A minibinder against a Planctomycetota peptidase A2 domain-containing protein

The binder covers a surface of mixed character on its target, a peptidase A2 domain-containing protein from Planctomycetota. Acidic side chains from a helix and a strand lie on one side, next to a hydrophobic patch formed by strands and loops. All structures here are predicted, and each outcome reflects a computed assessment of the interface, not a measurement.

Target sequence: MPINNFPFLRLSPSSPLRPVLFTKIVYPNTGLMLDEPAIIDTGADICAAPAELAEDLGIDLERGIPKPVSTGNGVAVAFTHICRIEVYHTANLLKGCSDIVYKMVDISVDFMPDLPFVLLGTKDFLGQFCLIADYPSKLFSVKHP

Starting binder: NKREERIEMRRLKWLFYFFESSENKEDLAEDLLEELERFKKSGPSEEYKKFVEEMIKKAKEFIEKLKQ

Predicted starting complex, target first:
Amino acid sequence: MPINNFPFLRLSPSSPLRPVLFTKIVYPNTGLMLDEPAIIDTGADICAAPAELAEDLGIDLERGIPKPVSTGNGVAVAFTHICRIEVYHTANLLKGCSDIVYKMVDISVDFMPDLPFVLLGTKDFLGQFCLIADYPSKLFSVKHP
Amino acid sequence: NKREERIEMRRLKWLFYFFESSENKEDLAEDLLEELERFKKSGPSEEYKKFVEEMIKKAKEFIEKLKQ
């Protein structure tokens, strides 16, 4: 990184445009990995992932550290597991070329129910960077301070 | 297998929405079409066929407009 004036993305037809980066989430114990879009989330203490990804990563979800979380429909349980998250420069993603611009090795990730995408949180991601999000222009930057 | 198919379908969905929201669609459209056609040729389950055909149609329509 840096990322300069990158466009906001829409993650579904009805969702608003927002700062999104593409990632690879890896479970080191199995070596299994998934490519996932990630929302930059200033409200997340640590990174999070959809709980449904656990099966495809070979994670025994309920063996993680349980954590109560608030949802729009009440309280649910997330499970914390240790993963690696690698952030791409998205310009090459469609061509099968992977330009990894940042790695978060052996970080705690909350696997949350009803989460559609990975969240890039404060401790391991945003705490390292200056985020500039221009909502009128629909552009964002992630810079070294 | 069904796991690989599910994973690829999830990836193609968000790649398509990346294409849809991009201001540089012309740089992405042919690459996206190639990925979608590759998935179609793999013989996906019936539940995915409608989505794939619809996305292929949209990518092709965009490419055709570029030629006008």

The binder has 68 residues, and its first helix supplies most of the starting interface. Its Arg3 and Arg6 form salt bridges with target Asp56, and its Arg10 with target Glu36. Further along, binder Trp14 and Phe18 meet target Phe22, while binder Tyr17 lies against the target's Leu11 to Pro13 loop. The second helix reaches target Leu94 and Lys95. Each design changes the incumbent, the best binder so far.

1. I7T+R10H+Y17F+F18E sends computed binding down sharply. The design has no reliable pose, so only the old contacts offer clues. Binder Arg10 pairs with target Glu36, which a shorter, mostly neutral histidine would do poorly, and F18E puts a charge where a ring lies on target Leu9 and Phe22. Either could be costly.

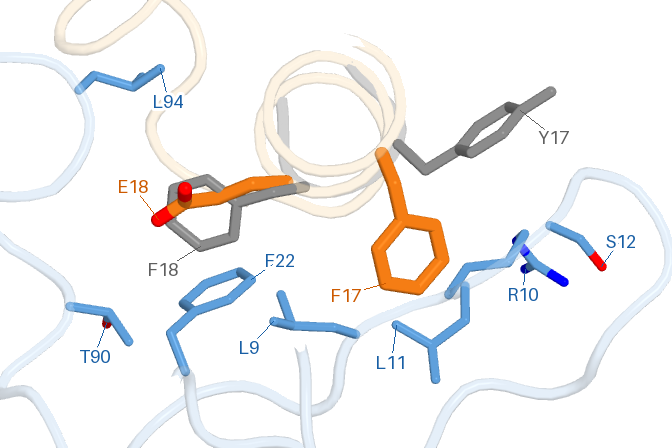
F18E and Y17F laid onto the earlier pose near target Leu9, Leu11 and Phe22, with old side chains gray, new ones orange and target residues blue. Throughout, dashed lines are the polar contacts of just the one model drawn; a bond that most other predictions lack is treated as absent in the text.

2. With I7L+R10N+R11K, computed binding goes down, and the binder cannot be placed with confidence. In the incumbent, Ile7 rests on target Leu34 and Asp56, and Arg11 only grazes target Asp35. Both receive similar side chains, so the likelier cause is the loss of the charge on binder Arg10.

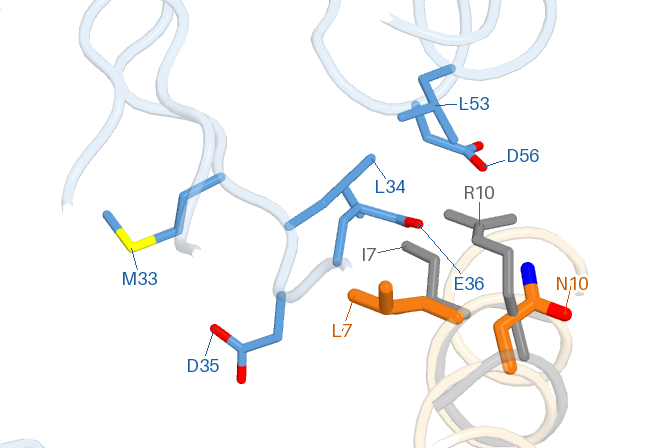
R10N and I7L laid onto the earlier pose, beside target Leu34, Glu36, Leu53 and Asp56.

3. R3N+I7K+L28Q takes computed binding down and leaves the pose uncertain. Asparagine cannot replace the salt bridge from binder Arg3 to target Asp56. The other changes put polar groups where binder Ile7 and Leu28 touch target Leu34 and Leu94, respectively, which may add to the cost.

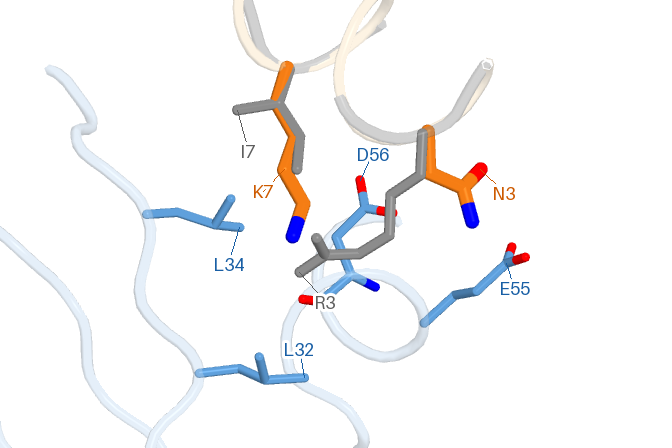
I7K and R3N laid onto the earlier pose, near target Leu34, Glu55 and Asp56.

4. For R6E+L15Y+E35I, computed binding goes down, with no dependable pose. Reversing the charge of binder Arg6 probably turns attraction to target Asp56 into repulsion. Tyrosine may also be too bulky where binder Leu15 meets target Leu93 and Leu94.

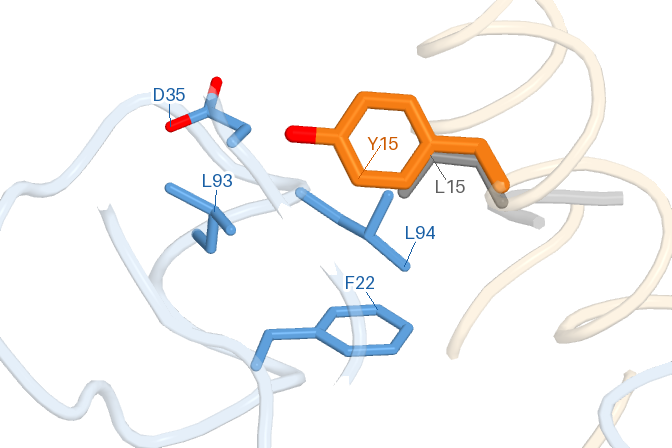
L15Y beside target Phe22, Asp35, Leu93 and Leu94.

5. W14F+S21V+F51M sends computed binding up sharply, and this design becomes the incumbent. Binder Phe14 keeps tryptophan's contacts with target Phe22, Asp35, Glu36 and Leu93, and trades Pro37 for Tyr88. Where serine touches only target Leu9, binder Val21 also reaches Phe6 and Phe22. Binder Tyr17 gains a hydrogen bond to the backbone of target Leu11, while Met51, in the third helix, makes no lasting contact. Better coverage of the hydrophobic patch is a plausible reason, though no change is isolated.

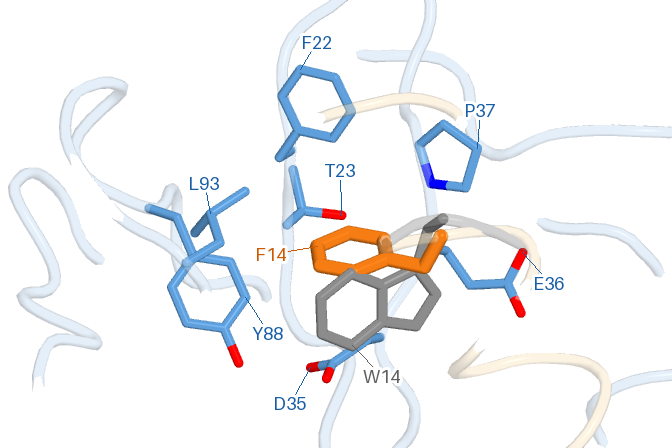
W14F, with the old binder laid onto the new pose, among target Phe22, Glu36, Pro37 and Tyr88.

6. With Y17L+F18V+L36I, computed binding goes up, and all three changes carry forward. Binder Leu17 gives up tyrosine's hydrogen bond and its contact with target Phe117, but stays on Leu9, Leu11, Phe22 and Pro37. Binder Val18 holds target Phe22 and Leu93 while losing Thr90 and Asn92, and binder Ile36 stays off the interface. The smaller side chains may let the binder settle closer, since its Phe19 and Leu32 now reach target Leu94.

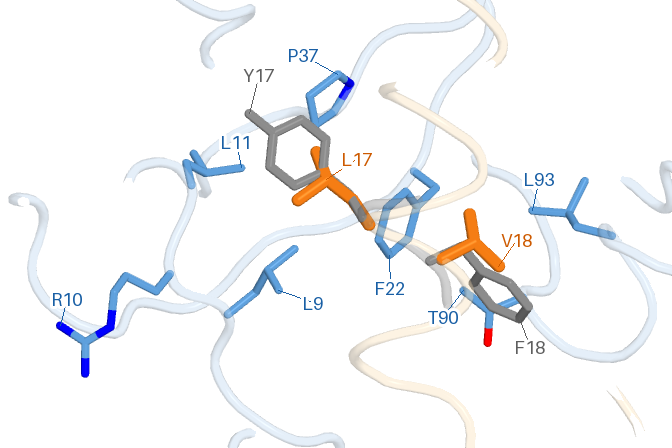
Y17L and F18V against target Leu9, Leu11, Phe22, Pro37 and Leu93.

7. F19L+E54Y+K57R brings computed binding down. Binder Leu19 still touches target Leu94, Tyr54 gains target Pro13, and Arg57 has no stable partner. Elsewhere, binder Arg3 and Asp27 lose hydrogen bonds to target Asp56 and Lys95, respectively. The contacts at the changed positions do not explain the decline.

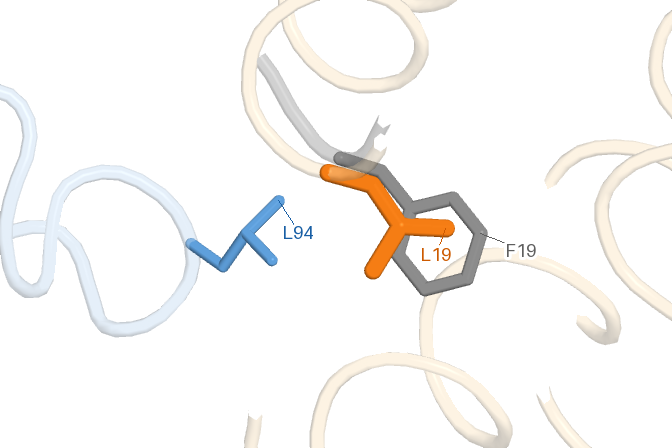
F19L next to target Leu94.

8. V18A+S22A+E54Y leaves computed binding about level, so the incumbent stays. Binder Ala18 keeps target Phe22 and Leu93 and adds Leu94, which the binder's loop residue Ala22 also touches. Binder Tyr54 again meets target Pro13. These gains may be offset by losses, including binder Ile7 on target Leu34 and binder Phe14 on target Leu93.

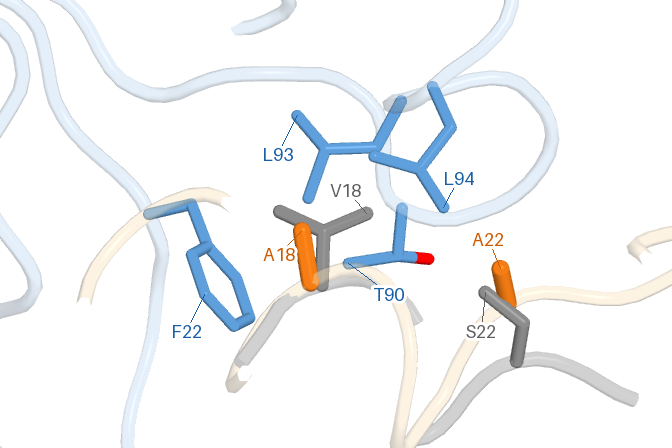
V18A and S22A near target Phe22, Leu93 and Leu94.

9. After R3Q+R6N+E20P, computed binding goes far down and no trustworthy pose emerges. Neutral amides replace two binder arginines that between them pair with target Glu55 and Asp56. Binder Glu20 hardly meets the target, but proline there could distort the helix that carries the interface.

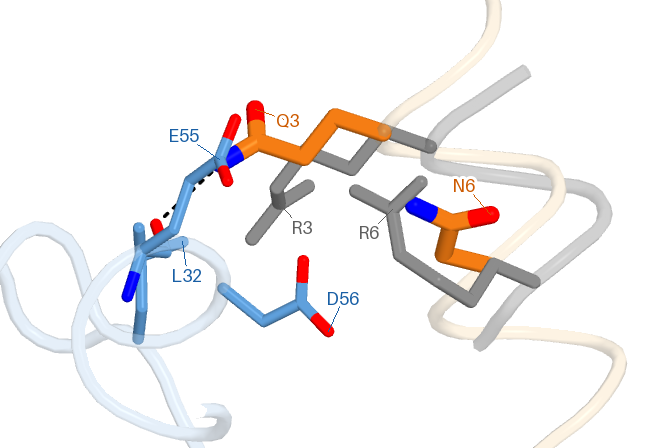
R3Q and R6N beside target Leu32, Glu55 and Asp56.

10. L15N+V21R+I36L moves computed binding down. In the incumbent, Val21 sits among target Phe6, Pro7, Leu9 and Phe22. Arginine keeps only Leu9 of these and reaches Leu94, which suggests that a long, charged side chain fits this nonpolar site poorly. Binder Asn15 also loses leucine's contact with target Leu94.

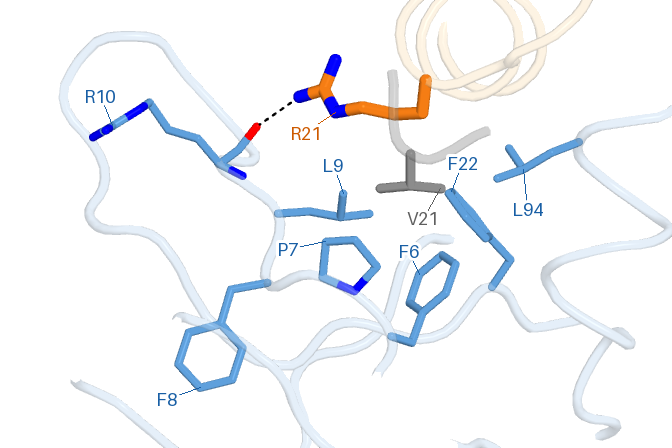
V21R with target Phe6, Pro7, Leu9, Phe22 and Leu94.

11. With L17I+L28M+L32D, computed binding goes down steeply, and the pose is unresolved. Binder Leu28 and Leu32 both lie on target Leu94 in the incumbent, so aspartate would bring a charge to a hydrophobic contact. Isoleucine, branched nearer the backbone, may also fail to match the fit of binder Leu17 against target Leu9 and Phe22.

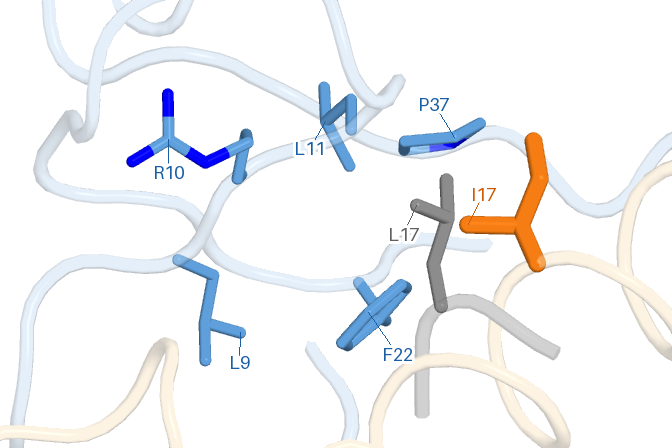
L17I among target Leu9, Leu11, Phe22 and Pro37.

12. K13H+V18A+L28Y+E54Y takes computed binding up, making a new incumbent. Binder Lys13 has no steady partner, whereas His13 hydrogen-bonds to the backbone of target Leu11 and lies against Leu11 and Phe117. Binder Tyr28 keeps target Leu94 but loses Lys95. Binder Ala18 and Tyr54 repeat their contacts from design 8, which comes out level. That points toward His13 or Tyr28, with the contacts favoring histidine, although the absence of S22A also clouds the comparison.

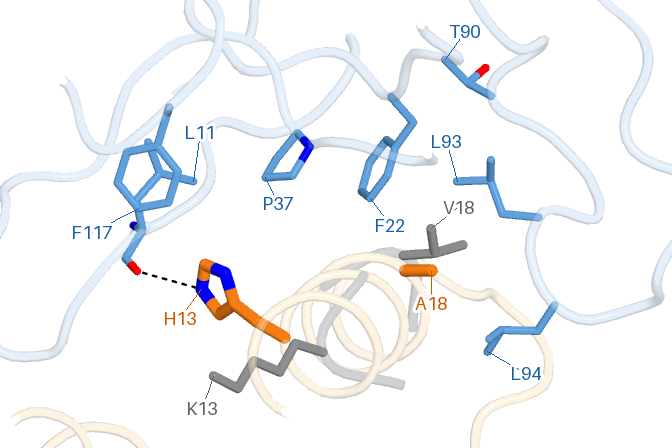
V18A and K13H near target Leu11, Phe22, Leu93, Leu94 and Phe117.

13. For F14L+L15F+V21W+S22A, computed binding goes down. Binder Trp21 keeps valine's partners and adds target Leu21, His89 and Thr90, and binder Phe15 gains target Leu93 and Leu94. Binder Leu14, however, trades target Tyr88 for Pro37, and contacts along the acidic helix rearrange. Losing the ring at position 14 or accommodating the added bulk may outweigh the wider contact.

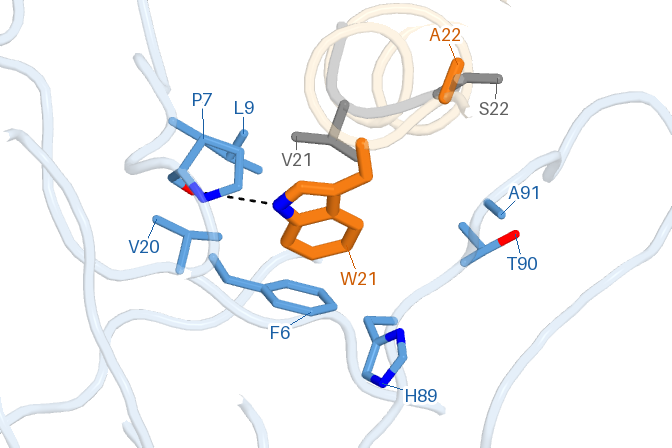
V21W and S22A beside target Phe6, Pro7, His89, Thr90 and Ala91.

14. R3Y+L17T+K50R pulls computed binding down. Binder Tyr3 touches target Glu55 and Asp56 but cannot form arginine's salt bridges. The smaller, more polar Thr17 keeps target Phe22 and gains Leu11, yet loses Leu9 and Pro37. Either loss could outweigh the new packing of binder Arg50 against target Pro13.

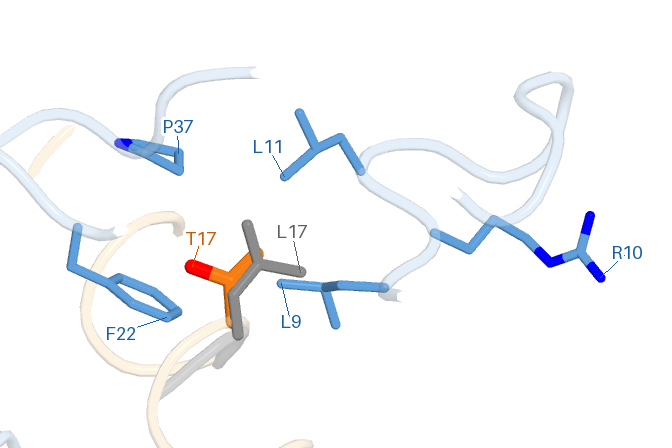
L17T with target Leu9, Leu11, Phe22 and Pro37.

15. With R6I+R10Y+Y28G, computed binding goes far down, and the binder's position becomes uncertain. The incumbent's Arg6 pairs with target Glu55 and Asp56, and its Arg10 with target Glu36 and Glu52. Removing both charges probably leaves much of this acidic surface unpartnered, while glycine has no side chain to offer target Leu94.

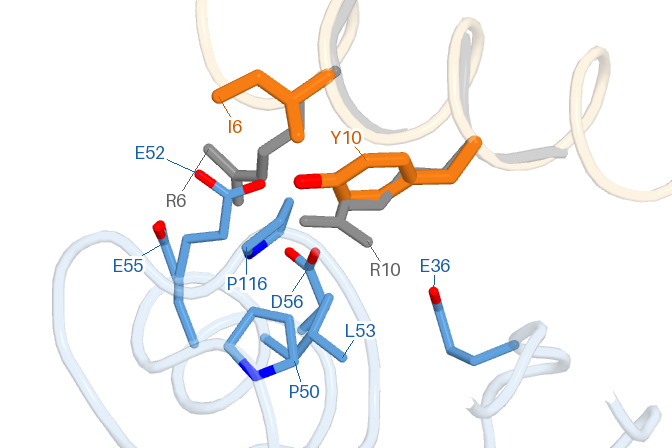
R10Y and R6I laid onto the earlier pose, near target Glu36, Glu52, Glu55 and Asp56.

16. R10F+F14I+E20Y+V21M drives computed binding down sharply, and the pose shifts. Binder Phe10 forms no salt bridges and takes over the former site of Phe14, on target Phe22, Asp35, Glu36 and Tyr88. Binder Ile14 moves toward target Leu93 and Leu94, Met21 loses target Leu9 and Phe22, and Tyr20 meets target Pro7. The shift suggests that Arg10 helps hold the binder's helix in register.

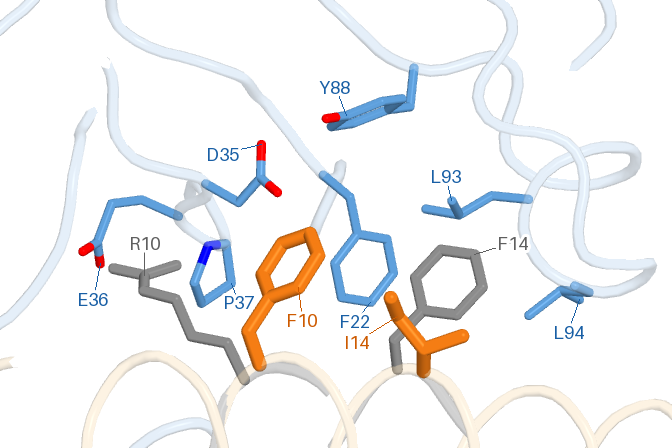
R10F and F14I, with the old binder laid onto the new pose, among target Phe22, Glu36, Tyr88 and Leu93.

17. After H13R+V21A+M51K, computed binding goes down by a wide margin. Binder Arg13 gains a salt bridge to target Glu36 but loses histidine's hydrogen bond and packing with target Leu11. Binder Ala21 no longer reaches target Pro7. The incumbent's Met51 rests on target Ser12 and Pro13, which lysine does not. The extra ion pair apparently cannot make up for these lost loop contacts.

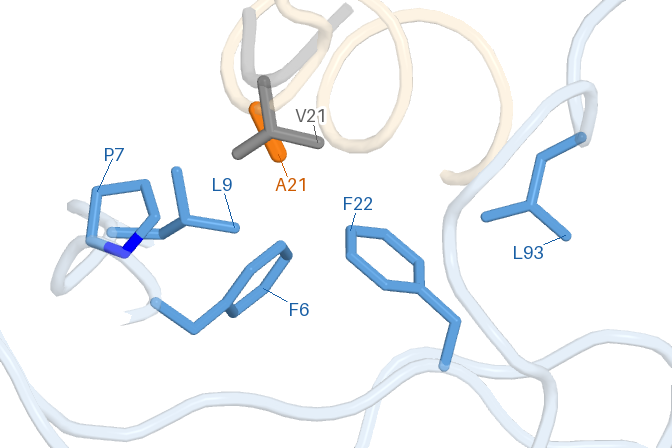
V21A beside target Phe6, Pro7, Leu9 and Phe22.

The best binder is design 12, which combines K13H+W14F+Y17L+F18A+S21V+L28Y+L36I+F51M+E54Y relative to the start. Its computed binding is far higher than the starting binder's, and its interface is predicted with confidence.

Final binder: NKREERIEMRRLHFLFLAFEVSENKEDYAEDLLEEIERFKKSGPSEEYKKMVEYMIKKAKEFIEKLKQ

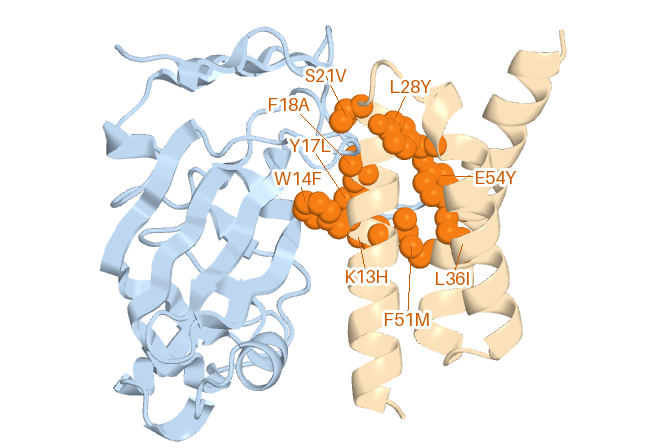
The whole final complex, with the target pale blue, the binder pale orange and side chains that differ from the start as orange spheres.

The predictions favor a main helix that is positively charged at one end and hydrophobic toward the other, although every preference is inferred from changes made in groups. Arginines at binder positions 3, 6 and 10 serve the target's Glu36, Glu52, Glu55 and Asp56, and computed binding goes down in every design that replaces one. Around target Phe22, the favored binder residues are phenylalanine at 14, leucine at 17, alanine or valine at 18, and valine at 21. At the edges, binder His13 offers a hydrogen bond to the backbone of target Leu11, Tyr28 covers target Leu94, and Met51 and Tyr54 lie on target Pro13.

The predictions argue against neutralizing or reversing those arginines, putting charges at binder positions 18, 21, 32 or 51, and placing proline in the main helix. Added bulk is no sure gain either: on the hydrophobic patch, they favor compact nonpolar side chains that fit together.